Designing a minibinder for the HTRA4 PDZ domain

The target was the PDZ domain of the human serine protease HTRA4. The site centred on an exposed strand at the start of the target chain, flanked by helices bearing both hydrophobic and polar residues.

Target sequence: LQMLSLTVPLSEELKMHYPDFPDVSSGVYVCKVVEGTAAQSSGLRDHDVIVNINGKPITTTTDVVKALDSDSLSMAVLRGKDNLLLTVIPET

Starting binder, 63 residues: MDVLLEFYDKDGDERKALVKDATKVEIEQVGDYTLQFINTDKEYIVFLFDKDNILIEKSIMNG

Co-folded model of the target and the binder:
Amino acid sequence: LQMLSLTVPLSEELKMHYPDFPDVSSGVYVCKVVEGTAAQSSGLRDHDVIVNINGKPITTTTDVVKALDSDSLSMAVLRGKDNLLLTVIPET
Amino acid sequence: MDVLLEFYDKDGDERKALVKDATKVEIEQVGDYTLQFINTDKEYIVFLFDKDNILIEKSIMNG
């Protein structure tokens, strides 16, 4: 999983680059979902924006990394105009 | 393959980052930003650079 923390300027450029990009300025942008990883298996896709994991707001990539300490992740993501809830089991 | 990145920090100082044993390297432009993706056997790395080649963020995800 290759990801970046969203900032206002980055979100603006992403909205222009990807017309369906979610209308948010905060969260974690999923740049690439690497094949063969738990992220791919759980249904995470390139260009998703992670906004919540296990009920906690996610704004930085460090927030995501810390959440991996849990045995399972209930991940709220924005995909285009859709809001999704994905279950991710971290690999060890 | 070893990948050497040369860039500037926020203070304008030249910095280097060496990524050893990269198996895949990709570069994407998003407006004025440059995203550099580097895979190794153990790490998945993203570097975010602005138009002035200043490192804005580096993100590393293990395995």
């Amino acid at each position: 999983l290759q990801m970046l923390s969203l900032t206002v300027p980055l979100s603006e450029e992403l909205k222009m680059h990807y017309p369906d990009f979610p209308d948010v300025s905060s969260g974690v942008y999923v740049c690439k979902v690497v094949e063969g990883t738990a992220a791919q298996s759980s249904g995470l896709r390139d260009h998703d924006v992670i906004v919540n994991i296990n009920g906690k707001p996610i704004t930085t990539t460090t927030d995501v990394v810390k959440a991996l300490d849990s045995d399972s992740l209930s991940m709220a993501v924005l995909r285009g105009k859709d809001n999704l809830l994905l279950t991710v089991i971290p690999e060890t | 393959m070893d990948v050497l990145l040369e860039f500037y920090d926020k203070d304008g100082d030249e910095r280097k980052a060496l990524v050893k044993d990269a198996t895949k390297v990709e570069i994407e432009q998003v407006g004025d930003y440059t995203l550099q993706f580097i895979n190794t056997d153990k790490e998945y790395i993203v570097f975010l650079f602005d138009k002035d080649n200043i490192l804005i963020e580096k993100s590393i995800m293990n395995g």

Binder strands 3 to 6 lay across this site. Each round mutated the parent, meaning the best design so far. All structures and outcomes described here were computed, and none was measured.

Round 1. Y33L+V46I+E57T altered strands 4, 5 and 6. Tyr33 had rested on target Pro9, Leu10 and Glu13, Val46 on target Gln2 and Leu4, and Glu57 on target Leu4 and Ser5, hydrogen-bonding to the latter. The variant ranked far lower. It had no reliable pose, so lost bonding to Ser5 was only a possible cause.

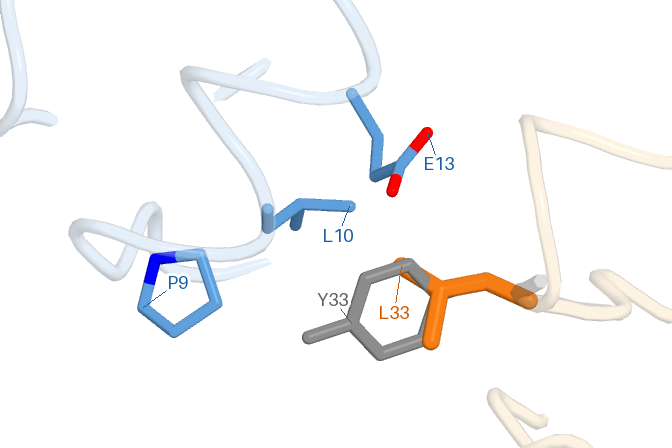
Y33L overlaid on the parent pose near target Pro9, Leu10 and Glu13, with the old side chain gray, the new orange and target residues blue. Dashes in these pictures mark polar contacts in a single prediction; the text follows the consensus of the predictions, so the two can differ.

Round 2. V30S+I38Y+M61W replaced Val30, which touched target Glu13, Leu14 and His17; Ile38, whose backbone bonded to target Gln2; and Met61, nestled among target Leu1, Met3, Val65 and Leu68. Predicted affinity fell sharply, and placement became uncertain. Tryptophan may have crowded that hydrophobic patch.

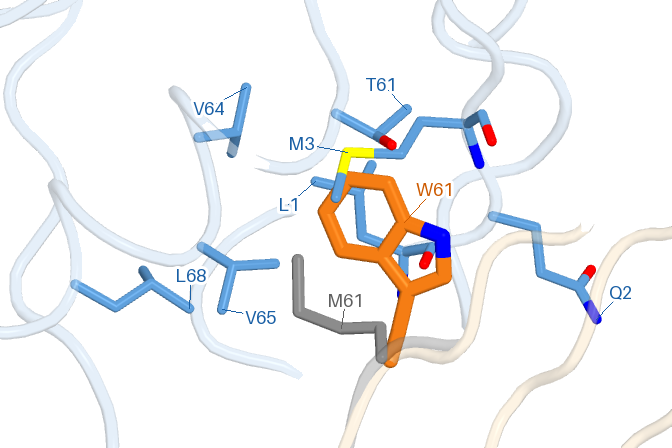
M61W overlaid near target Leu1, Met3, Val65 and Leu68.

Round 3. E28Y+Y33L changed Glu28, hydrogen-bonded from strand 3 to target Tyr18, and Tyr33, lying against the target's Leu10 helix. The calculation strongly disfavored the pair and left its contacts unresolved. Leucine perhaps substituted poorly for a flat ring.

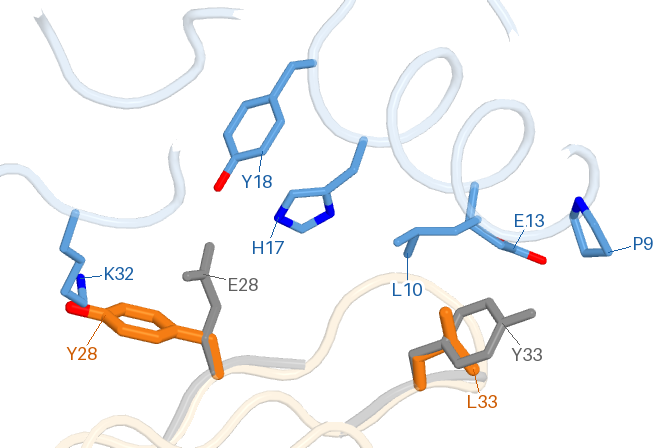
E28Y+Y33L overlaid near target Leu10, Glu13, Tyr18 and Lys32.

Round 4. E26D+Q29R+E57L replaced Glu26, salt-bridged to target Lys32; Gln29, which grazed target His17; and Glu57, the partner of target Ser5. This design came out far behind, without a dependable pose. Shorter reach at position 26 or lost side-chain hydrogen bonding at 57 could have contributed.

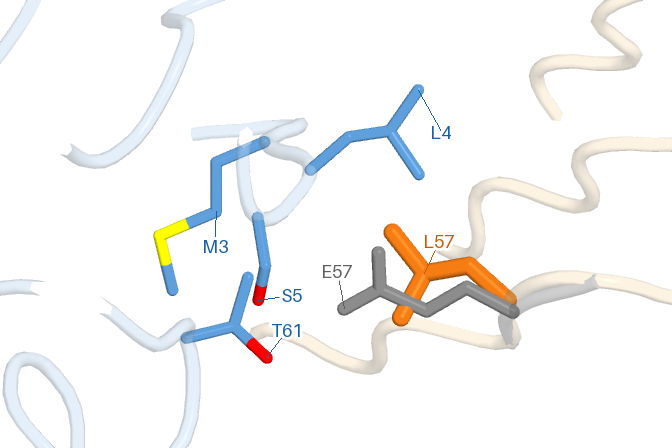
E57L overlaid near target Leu4, Ser5 and Thr61.

Round 5. Y33L+F37D+S59F altered the helix contact Tyr33, along with Phe37, which covered target Gln2, Cys31 and Lys32, and Ser59, which bonded to the target's Met3 backbone. It underperformed badly in silico and could not be placed reliably. Charge replacing a ring, or bulk replacing serine, plausibly disrupted the fit.

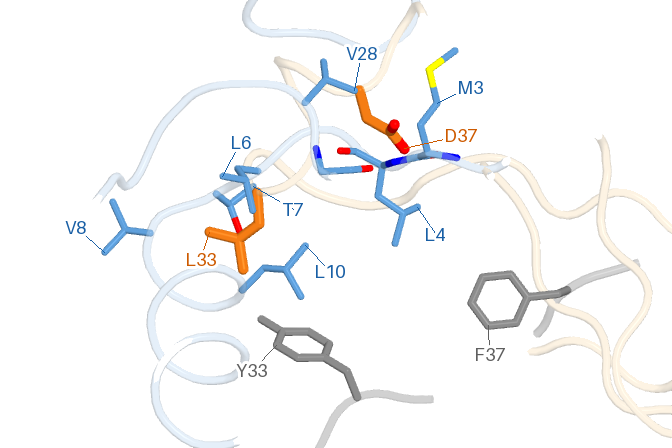
Y33L+F37D overlaid with target Leu4, Leu6, Leu10 and Tyr29.

Round 6. G31Y+I45N+M61F changed loop residue Gly31, at the fringe of target Glu13; Ile45, whose backbone bonded to target Gln2; and Met61 in the hydrophobic patch. The result ranked much lower, with no trustworthy geometry. Reduced loop flexibility or a rigid ring at 61 may have been responsible.

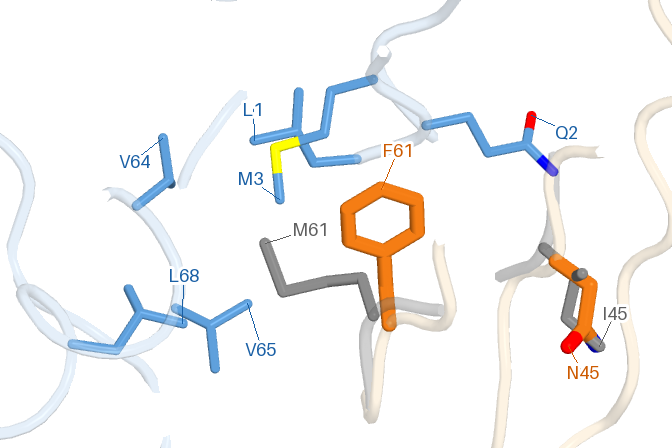
I45N+M61F overlaid near target Gln2, Met3, Val65 and Leu68.

Round 7. E28I+Y33D+V46H replaced binder residues that contacted target Tyr18, Glu13 and Leu4, respectively. Predicted affinity dropped steeply. No clear pose emerged, although Asp33 might have repelled target Glu13.

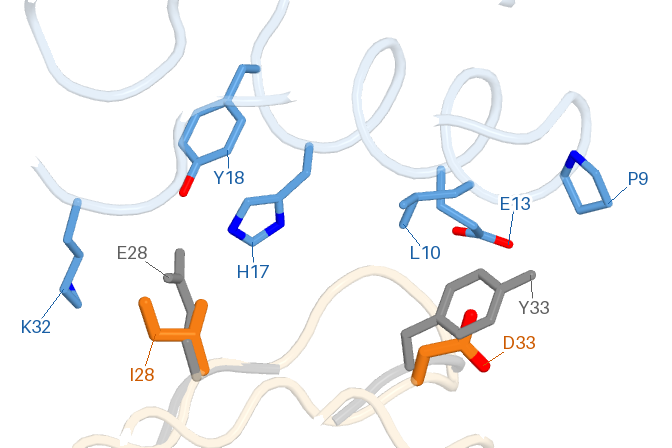
E28I+Y33D overlaid near target Glu13, Tyr18 and Lys32.

Round 8. V30L+Y33F changed Val30 and Tyr33, both resting on the target helix around Glu13. The ranking was essentially unchanged, and the starting design remained the parent. Both new residues kept the same partners, suggesting that the tyrosine hydroxyl was dispensable. Binder Glu28 exchanged its bond to target Tyr18 for a salt bridge with target Lys32.

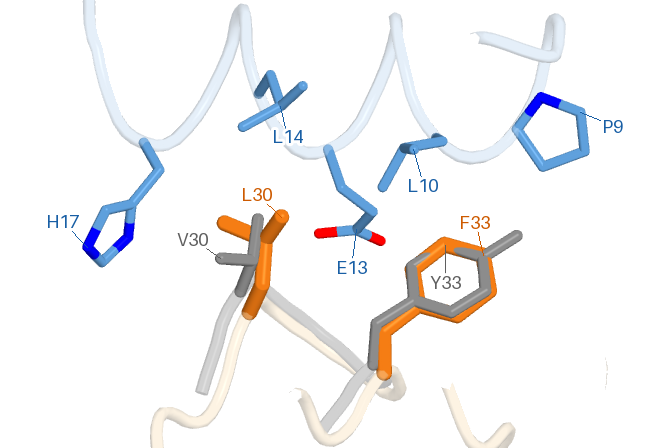
V30L+Y33F beside target Pro9, Leu10, Glu13, Leu14 and His17.

Round 9. Y33K+E57H replaced the ring against target Leu10 and the carboxylate bonded to target Ser5. The variant was heavily disfavored, and its placement was uncertain. Lysine could in principle pair with target Glu13, but any such gain apparently failed to offset the losses.

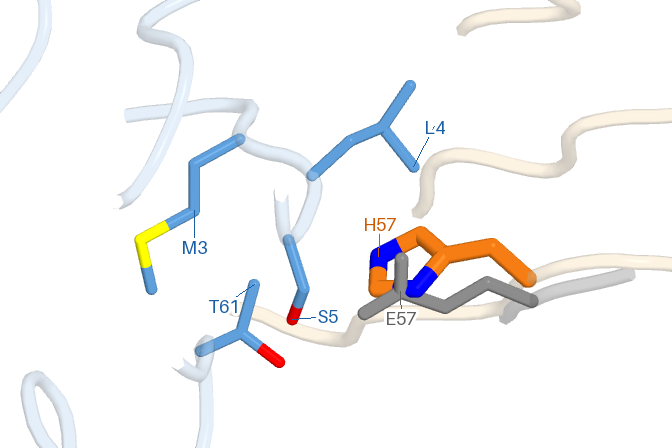
E57H overlaid near target Leu4, Ser5 and Thr61.

Round 10. N39D+M61I+G63L changed Asn39, hydrogen-bonded to target Gln2; Met61 in the hydrophobic patch; and terminal Gly63, which only brushed target Glu91. Predicted affinity rose greatly, and this became the parent. Asp39 kept the bond, while Ile61 retained target Leu1, Met3 and Leu68 but lost Val65. Leu63 formed a backbone-to-backbone hydrogen bond with target Leu1 and settled against target Leu1, Leu68, Val88 and Pro90. This new hydrophobic anchor was a likely contributor, though no mutation was tested alone.

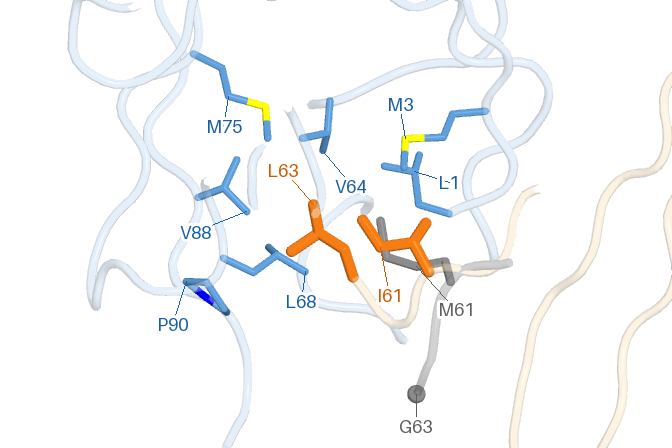
M61I+G63L among target Leu1, Met3, Leu68, Val88 and Pro90.

Round 11. E28F+I61F+L63M replaced Glu28, bonded to target Tyr18, and the aliphatic pair against target Leu1 and Leu68. It came out far behind the new parent. With no reliable pose, a poorer fit of phenylalanine or methionine in the patch remained conjecture.

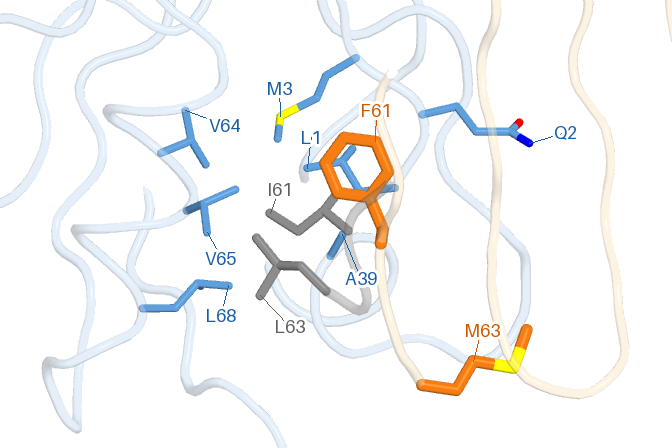
I61F+L63M overlaid near target Leu1, Met3, Val65 and Leu68.

Round 12. F37A+I45L+L63P altered Phe37, over target Cys31 and Lys32; Ile45, backbone-bonded to target Gln2; and Leu63, bonded to target Leu1. The design ranked far lower, its contacts undetermined. Alanine offers little packing surface and proline lacks a backbone NH, either of which could have mattered.

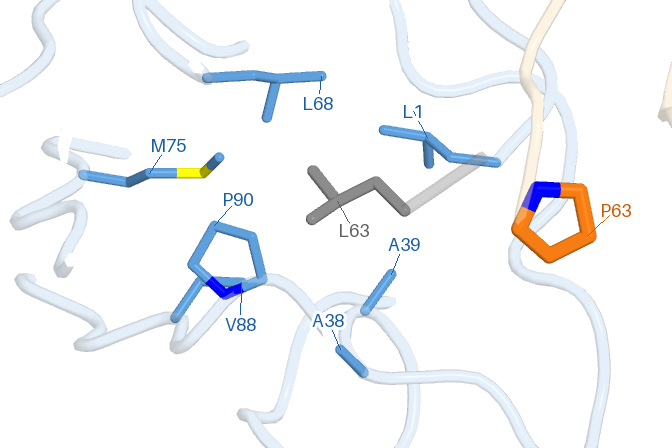
L63P overlaid near target Leu1, Leu68, Val88 and Pro90.

Round 13. Y33W+I61H changed Tyr33, on the target's Leu10 helix, and Ile61, against target Leu1, Met3 and Leu68. A large fall in predicted affinity followed, with no well-defined pose. Tryptophan was possibly too large, or histidine too polar.

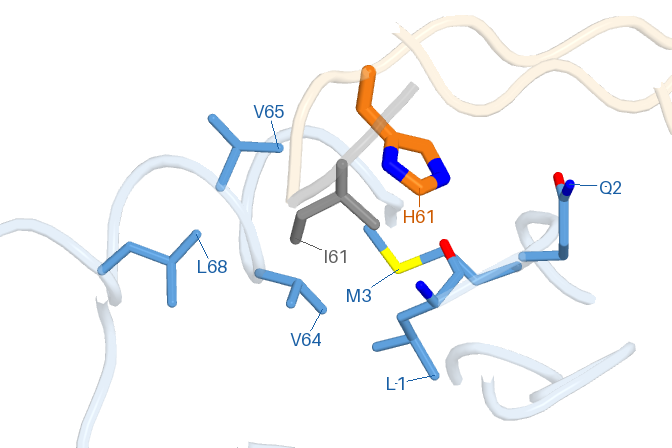
I61H near target Leu1, Met3, Val65 and Leu68.

Round 14. L48I+E57P+L63G replaced Leu48, touching target Leu4; Glu57, bonded to target Ser5 and Thr61; and Leu63, reaching target Val88 and Pro90. The variant underperformed severely in silico and lacked a credible pose. Proline may have distorted strand 6, while glycine removed the terminal side chain.

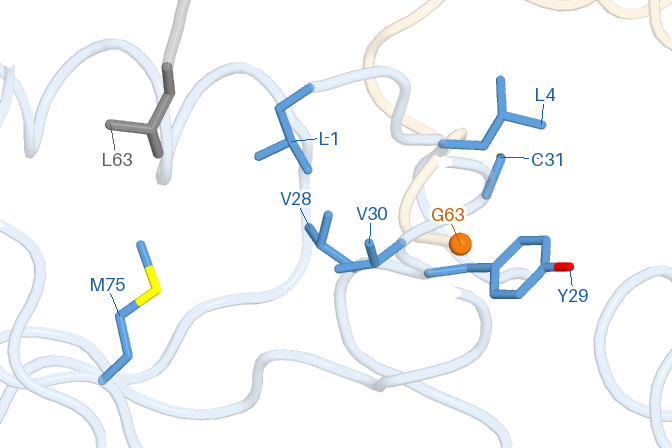
L63G overlaid with target Leu1, Leu4, Val30 and Met75.

Round 15. Q36Y+E43V changed Gln36 in strand 4 and Glu43 in a loop, neither in steady contact with the target. The pair came out far ahead in the prediction and was carried forward. Neither new residue made steady contact either. Elsewhere, binder Ser59 gained packing with target Thr61 and binder Ile61 with target Val65, while binder Tyr33 lost target Pro9. These shifts did not clearly explain the gain; tyrosine and valine, which suit extended backbones, may have stabilized the binder's sheet.

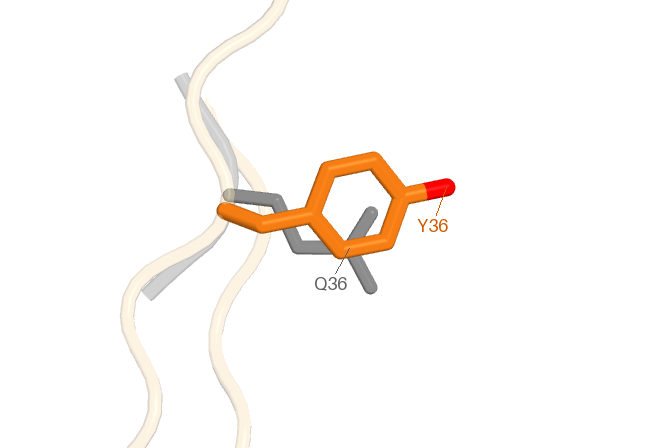
Q36Y, with no target residue close enough to draw.

Round 16. D39P+I60L replaced Asp39, hydrogen-bonded to target Gln2, and Ile60, which skimmed target Val65. The variant ranked about level with the parent, which was retained. Leu60 still only skimmed Val65, Pro39 scarcely reached Gln2, and binder Ile38 lost its backbone bond to Gln2, suggesting that these bonds were not essential.

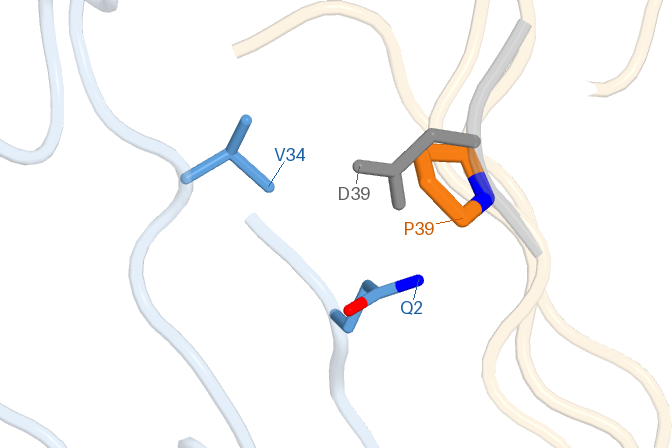
D39P beside target Gln2 and Val34.

The best design came from round 15, carried Q36Y+N39D+E43V+M61I+G63L, and ranked far above the start.

Final sequence: MDVLLEFYDKDGDERKALVKDATKVEIEQVGDYTLYFIDTDKVYIVFLFDKDNILIEKSIINL

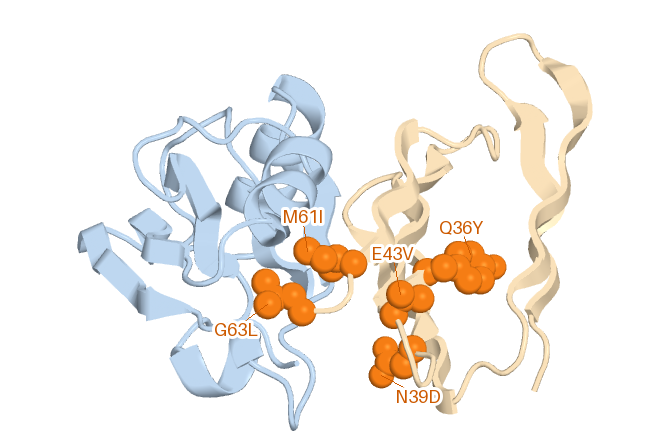
The final complex, with the target pale blue, the binder pale orange and side chains differing from the start as orange spheres.

The predictions favored a binder sheet covering the target's first strand. In the confidently modelled final interface, binder Leu35, Val46 and Leu48 gave target Leu4 aliphatic cover, while binder aromatics Phe37 and Tyr44 packed against target Gln2. Binder Glu57 and Ser59 supplied hydrogen bonds to that strand, and binder Glu28 paired with target Lys32. The target's hydrophobic patch around Leu1 and Leu68 was best served by branched aliphatic residues at binder positions 61 and 63. The target's Leu10 helix accepted valine or leucine at binder position 30 and tyrosine or phenylalanine at 33. Away from the interface, binder Tyr36 and Val43 were favored together.

The calculation disfavored designs with rings at binder position 61, non-aromatic residues or tryptophan at 33, or replacements of Glu28, Phe37, Val46, Glu57 or Leu63. Because every round combined mutations, these cautions reflected recurring patterns rather than isolated effects.